# Substitutions in a minibinder against CpxR

The binder covers a patch on the response regulatory domain of Escherichia coli CpxR, formed mainly by one helix and a neighbouring loop. The patch has a hydrophobic centre, rich in leucine, and a largely acidic rim.

Target sequence: KILLVDDDRELTSLLKELLEMEGFNVIVAHDGEQALDLLDDSIDLLLLDVMMPKKNGIDTLKALRQTHQTPVIMLTARGSELDRVLGLELGADDYLPKPFNDRELVARIRAIL

Starting binder, 67 residues: MPIDYRKYSRRTQRRIYRDEKRKYQLMVRMFKRMIRKADGGDKAYYRREFRKYMRDYRRWERWVKSQ

This is the structural model for those sequences.
């Protein structure tokens, strides 16, 4: 089961459908607070967008690492090297810069699971 | 998406083709969304990656149609 955290409703809808075609069970959170509310032992992996406008993914990662060790792939923008370094230092398991294609994303998910 | 599906039955091949085409359609919409949200320099980079993705799919599709 995958928790997808991104405030972009169009991207999350498209990505959810794509991942479901690959056989994954996906639930969506549109901000970090919602993600923390939905996170439990049934969640095998988080896909966490760094670029959320009101509450960024780094702050969300920091918060969830206080209580959870669930694997996290950070979805980053091109040129976000500082966010990438901070994410890995804060406990992210991998990162994937936008734009990514379906093959890249699925391969990284399968590698962690 | 270069999937080698020659070992599968024709029914399975048709299903794989349909699924790959749907995934391509979803990715095209995702690329367009990401390009629209990107700023100037990033837009050019995203467009180049999008063109590469489309070129790879079209090559795969041509191969499939030749079967």
């Amino acid at each position: 089961k995958i928790l997808l955290v991104d405030d972009d409703r169009e991207l999350t809808s498209l990505l959810k459908e794509l991942l479901e075609m690959e056989g994954f069970n996906v639930i969506v959170a549109h901000d970090g607070e919602q993600a923390l509310d939905l996170l439990d032992d049934s969640i095998d992996l988080l896909l966490l967008d760094v670029m959320m406008p009101k509450k960024n993914g780094i702050d969300t990662l920091k918060a969830l690492r206080q209580t959870h060790q669930t694997p996290v792939i950070m979805l980053t923008a091109r040129g976000s090297e500082l966010d990438r370094v901070l994410g890995l230092e804060l406990g992210a398991d991998d990162y994937l810069p936008k734009p990514f294609n379906d093959r890249e994303l699925v391969a990284r998910i399968r590698a962690i699971l | 998406m270069p999937i080698d599906y020659r070992k599968y039955s024709r029914r399975t091949q048709r299903r794989i083709y349909r699924d790959e085409k749907r995934k391509y359609q979803l990715m095209v919409r995702m690329f367009k969304r990401m390009i629209r949200k990107a700023d100037g320099g990033d837009k050019a980079y995203y467009r180049r990656e999008f063109r590469k993705y489309m070129r790879d799919y079209r090559r795969w599709e041509r191969w499939v149609k030749s079967q």

The binder's first helix lies across target L11, L14, L15 and L18, while its second meets the stretch from target K98 to D102. All structures and effects of substitutions described here are computed, not measured. Each step alters the current lead, meaning the best design so far, and is compared with it. Residues belong to the binder unless marked as the target's.

## 1. M30I

M30, in the first helix, sits against target L11, L14, L15 and F100. Predicted binding after M30I is better than that of the starting design, and the variant becomes the current lead.

I30 keeps the leucines but no longer reaches target F100, and K23 gains contact with target L18. A branched hydrophobic side chain plausibly suits this leucine surface, though the contacts do not clearly explain the gain.

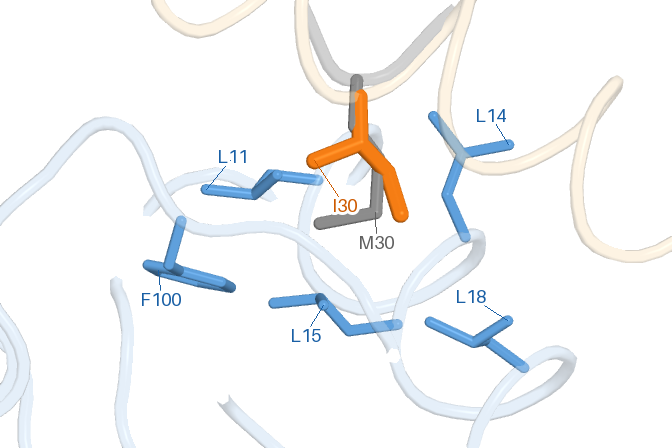
M30I beside target L11, L14, L15, L18 and F100, with the old side chain gray, the new one orange and target residues blue. Each close-up shows one of several predicted models, with close polar atoms joined by dashes; the text goes by what most predictions agree on, which may be fewer bonds.

## 2. D19Y/R29Y/F31I/Y53K

In the first helix, D19 grazes target M21, R29 rests on target L14, and F31 meets target P99 and N101. Y53, in the second, lies against target N101 and hydrogen-bonds to target D102. Bearing these substitutions, the binder is predicted to bind far less strongly, so they are dropped.

The variant cannot be placed reliably on the target, leaving its contacts unknown. Removing two aromatic rings beside the target loop may be responsible, but no substitution is isolated.

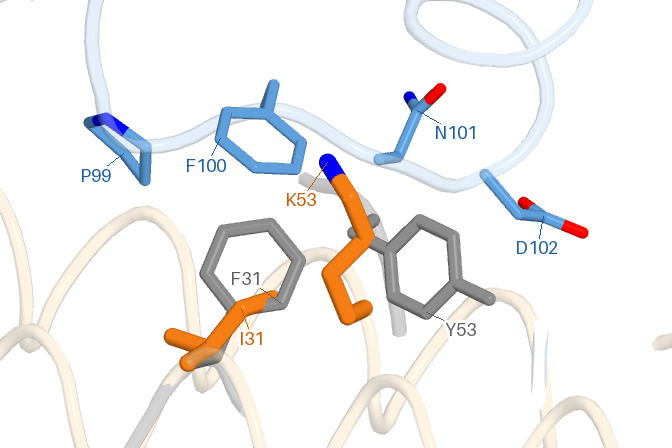
Y53K and F31I with target P99, F100, N101 and D102.

## 3. D19V

D19 lies at the edge of the interface, just brushing target M21. The computed effect of D19V is lower affinity, and aspartate stays.

V19 touches target M21 just as lightly. The backbones of M1 and P2 gain hydrogen bonds to target R103, and Y46 gains one to the target K98 backbone, while K23 leaves target L18. These changes offer no clear explanation, though valine's low helix propensity could contribute.

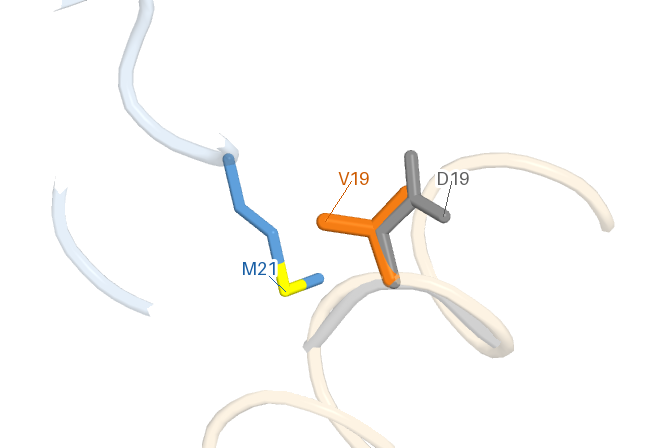
D19V next to target M21.

## 4. S66A

S66, at the end of the second helix, has no stable contact with the target. According to the prediction, S66A makes the binder about equally good at holding CpxR, and it is not kept.

A66 also stays clear of the target, which probably explains why the hydroxyl matters little.

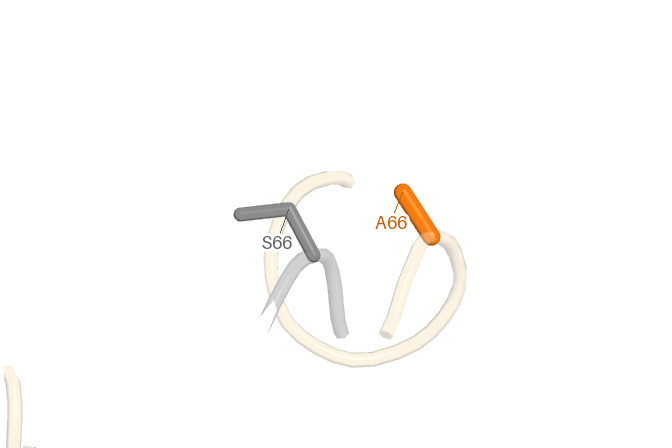
S66A, with no target residue near enough to draw.

## 5. I30M/M34W/E49R/W63Y

In the first helix, I30 touches target L11, L14 and L15, and M34 meets target K98 and P99. In the second, E49 rests on target P99, and W63 lies outside the interface. The prediction reads as a probable gain in affinity, and this variant becomes the current lead.

W34 keeps the methionine's partners and adds target L11 and F100, so its broad ring spans the target's helix and loop. R49 still rests on target P99, hydrogen-bonds to its backbone and forms a salt bridge with target E104. The restored M30 touches the same leucines, and Y63 makes no lasting contact. Either W34 or R49 could be helping, but this step cannot apportion the credit.

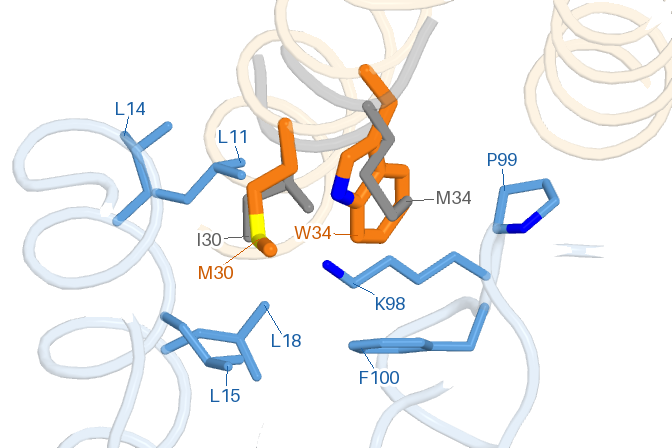
M34W and I30M among target L11, L14, L15, L18, K98, P99 and F100.

## 6. R49I

R49 engages target P99 and pairs with target E104. Modelled binding after R49I is on par with that of the current lead, which keeps arginine.

I49 lies against target P99 without the hydrogen bond or salt bridge. Those polar contacts therefore seem to add little, which points indirectly to W34 in step 5.

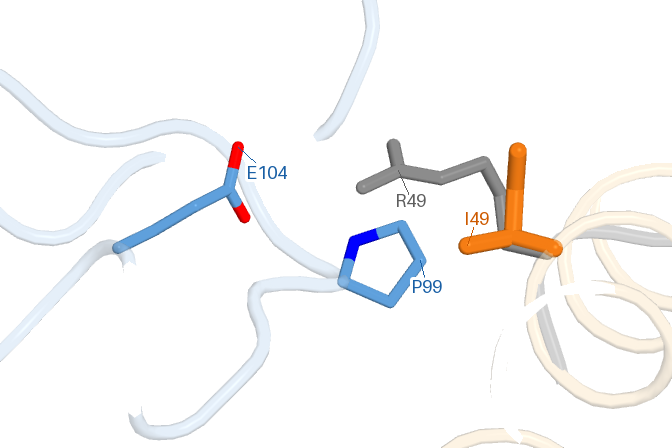
R49I with target P99 and E104.

## 7. R33N/W34L

R33, in the first helix, forms salt bridges with target D8 and E10 and touches target L11. W34 contacts target L11, K98, P99 and F100. With both substitutions, the binder is expected to bind much less strongly, and the current lead stands.

The binder shifts on the target. N33 hydrogen-bonds to target D8 and K98, L34 meets target M51, K98 and P99, and R22 loses its salt bridge to target E17. Losing the charge at the acidic rim, the ring that spans helix and loop, or both is the likely cause.

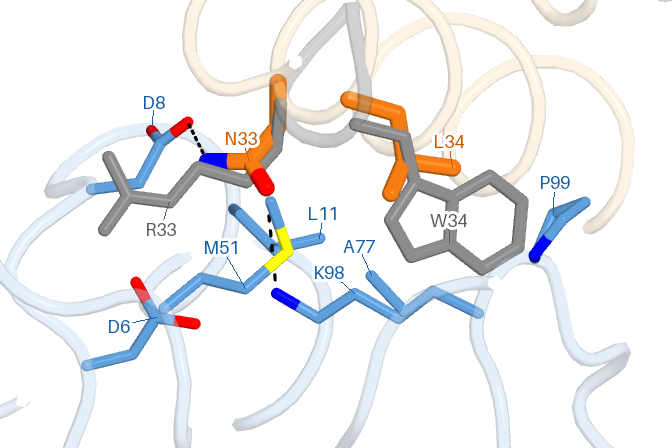
W34L and R33N near target D8, L11, M51, K98 and P99, with the old binder laid onto the new pose.

## 8. R22K/A38V

R22, in the first helix, pairs with target E17 and leans on target M21. A38, in the loop between the helices, has no regular target partner. Together, R22K/A38V raises predicted affinity, and both substitutions enter the current lead.

K22 makes the same contacts as arginine, and V38 remains off the target. R33 now also lies against target E10, and K37 against target D8. The end of the first helix may sit more snugly on the acidic rim, but neither substitution can be credited alone.

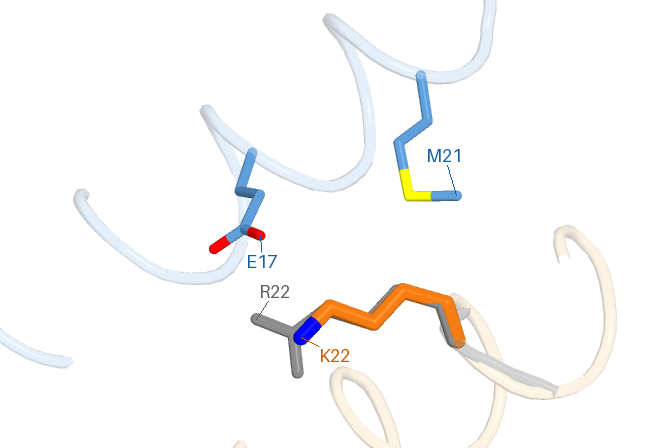
R22K with target E17 and M21.

## 9. Y8F/D19S

Y8 sits in a loop outside the interface, and D19 now rests on target M21. In the prediction, Y8F/D19S leaves the binder's hold about the same, and neither substitution is kept.

F8 finds no partner, S19 only skims target M21, and R36 loses its salt bridge to target E10. These peripheral contacts appear to count for little.

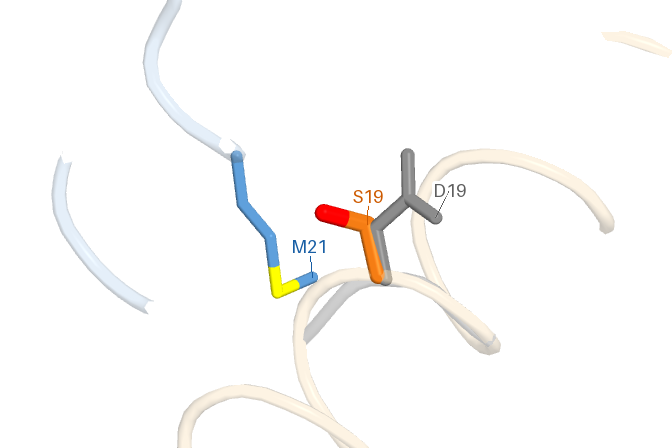
D19S next to target M21.

## 10. R36Y/Y53S

R36, late in the first helix, pairs with target E10, while Y53 contacts target N101 and hydrogen-bonds to target D102. The computed result points to a large loss in affinity, so the pair is discarded.

Y36 has no stable target contact, and the short S53 scarcely reaches target N101 and misses target D102. Since the R36 salt bridge disappears without evident cost in step 9, losing Y53 is the likelier cause.

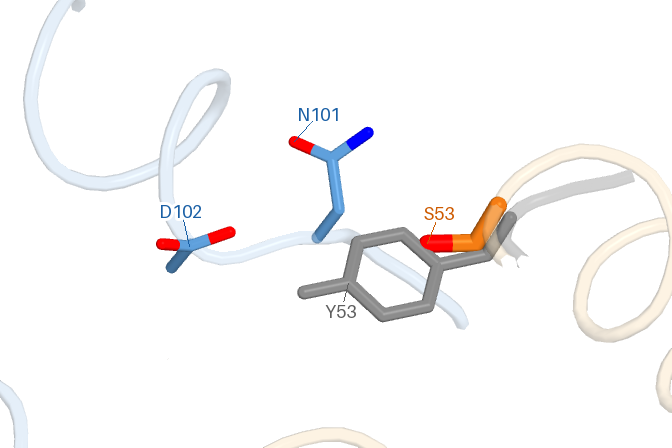
Y53S with target N101 and D102.

## 11. M54K

M54, in the second helix, does not engage the target. Predicted binding after M54K roughly matches that of the current lead, which is retained.

K54 is likewise unengaged, probably the reason a charge is tolerated here. Elsewhere, I3 meets target R103, and like charges approach each other (E20 and target E22, K23 and target R103), with no clear net effect.

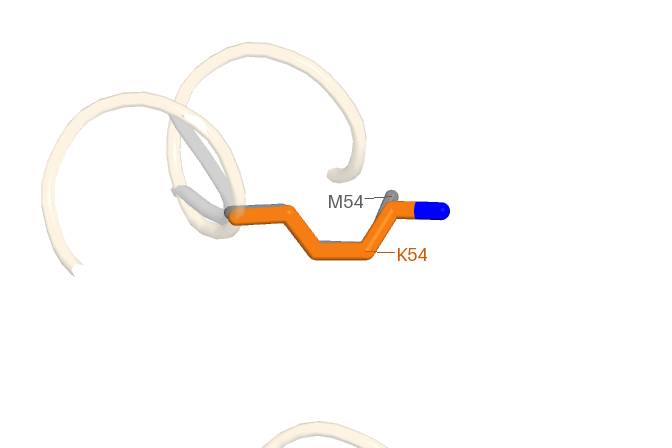
M54K, with no target residue close enough to show.

## 12. R36K/R49E

R36 pairs with target E10, and R49 contacts target P99 and E104. Bearing R36K/R49E, the binder is modelled to bind with essentially unchanged strength, and both arginines stay.

K36 makes no persistent contact, and E49 merely rests on target P99. Salt bridges from K22 to target E17 and from D42 to target R78 also vanish. Such ion pairs may contribute little because water competes for them.

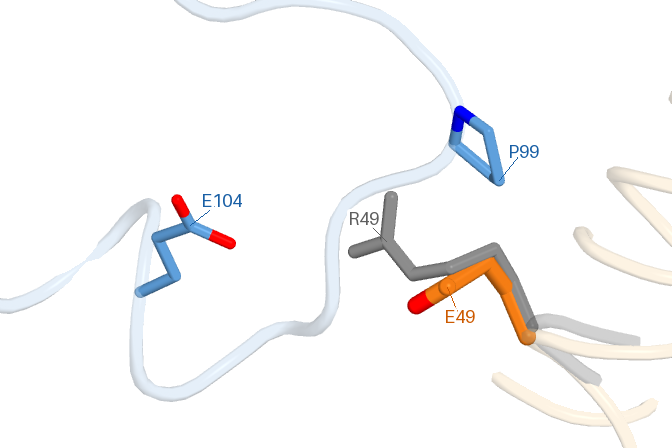
R49E with target P99 and E104.

## 13. R29V

R29 lies against target L14. R29V leaves computed affinity about where it is and is not adopted.

V29 still touches target L14, suggesting that this position supplies nonpolar contact and needs no charge. R33, R36 and K37 lose some contact with target D8 and E10 without apparent penalty.

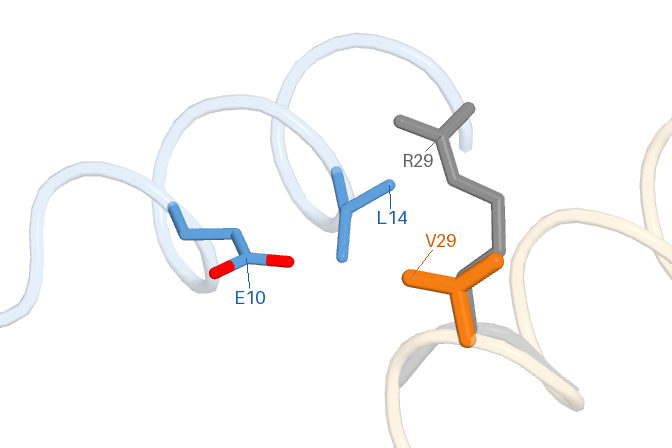
R29V near target E10 and L14.

## 14. P2D/K22R/R49E/Y57F

K22 contacts target E17 and M21, and R49 contacts target P99 and E104. P2, near the N-terminus, and Y57, in the second helix, have no steady partners. According to the prediction, these substitutions make the binder no better or worse at holding the target, so the current lead remains.

R22 reproduces the lysine's contacts, E49 keeps only target P99, and D2 and F57 stay unengaged. Either basic residue seems acceptable at position 22.

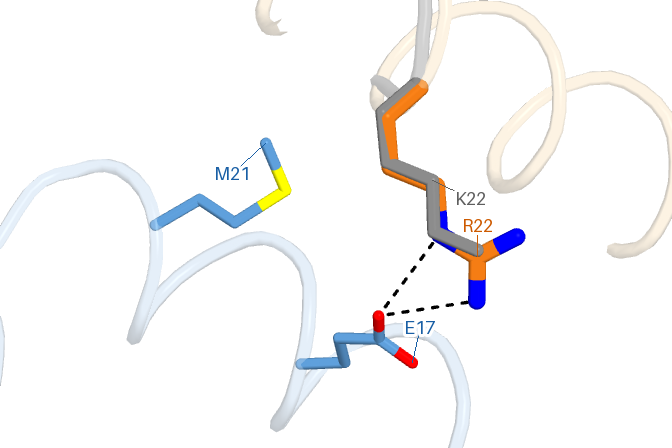
K22R with target E17 and M21.

## 15. L26H

L26, in the first helix, rests on target E17 and L18. The modelling suggests no real difference in affinity for L26H, and leucine is kept.

H26 leaves target L18, touches target L14, E17 and M21, and hydrogen-bonds to that glutamate. K23 picks up target L18, while K22 loses its salt bridge. The gains and losses may cancel.

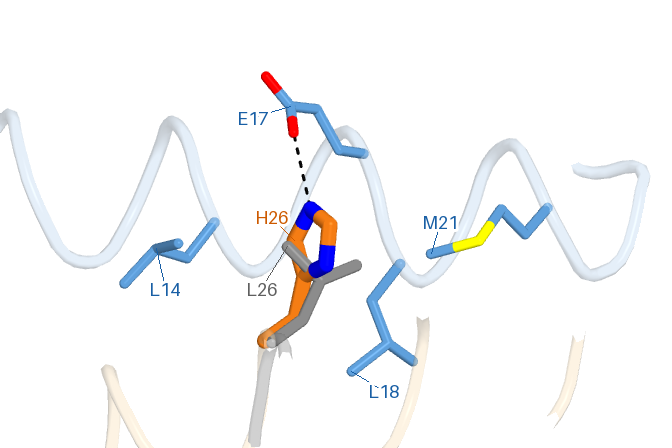
L26H among target L14, E17, L18 and M21.

## 16. Q13R

Q13, early in the first helix, is outside the interface. Expected binding after Q13R is level with that of the current lead, which keeps glutamine.

R13 gains no contact, so its charge is probably too remote from the acidic rim to matter.

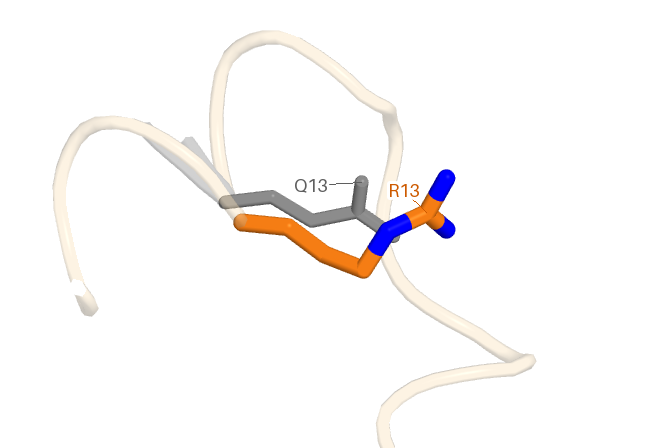
Q13R, with no target residue within drawing range.

## 17. D19Y/E20D/R33Y/Y46V

D19 touches target M21, and its neighbour E20 has no stable partner. R33 pairs with target D8 and E10 and touches target L11, while Y46, in the second helix, covers target K98 and P99. With these substitutions, the binder is predicted to bind far more weakly, and none is carried forward.

Y19 adds a hydrogen bond to the target M21 backbone, and D20 remains free. Y33 keeps the arginine's partners but trades its salt bridges for a hydrogen bond to target D8. V46 reaches only target P99. In the centre, M27 loses target L18, and M30 exchanges target L11 for target F100. Lost charge at position 33, as in step 7, and lost bulk at 46 are plausible causes, though neither is tested alone.

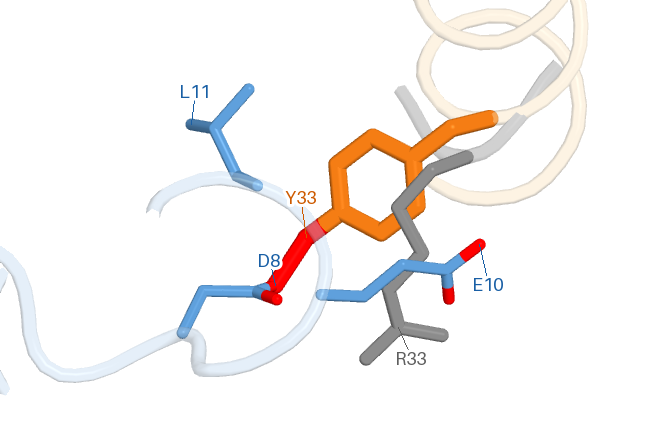
R33Y with target D8, E10 and L11.

## The final design and what CpxR wants from a binder

The best design is the lead from step 8, which differs from the start by R22K/M34W/A38V/E49R/W63Y. Its predicted binding is far better than the starting binder's, and its interface is modelled with moderate confidence.

Final sequence: MPIDYRKYSRRTQRRIYRDEKKKYQLMVRMFKRWIRKVDGGDKAYYRRRFRKYMRDYRRWERYVKSQ

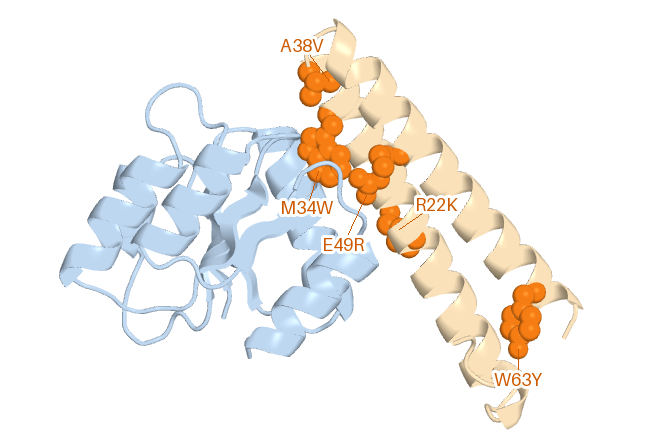
The final complex, with the target pale blue, the binder pale orange and side chains that differ from the start as orange spheres.

The predictions favor hydrophobic side chains over the target's leucines, supplied here by L26, M27 and methionine or isoleucine at position 30, although histidine is tolerated at 26. Around this centre, they favor tryptophan at 34 to span the target's helix and loop, arginine at 33 for target D8 and E10, and tyrosines at 46 and 53 along target K98 to D102. These last four preferences are inferred from combined substitutions.

Positions 22, 29 and 49 accept the alternatives tried, and several outer salt bridges appear dispensable. Single substitutions away from the interface make little difference. The changes to avoid are valine at 19 and, most of all, combinations that neutralize R33 or replace the aromatic rings facing the target loop, a feature of every large predicted loss.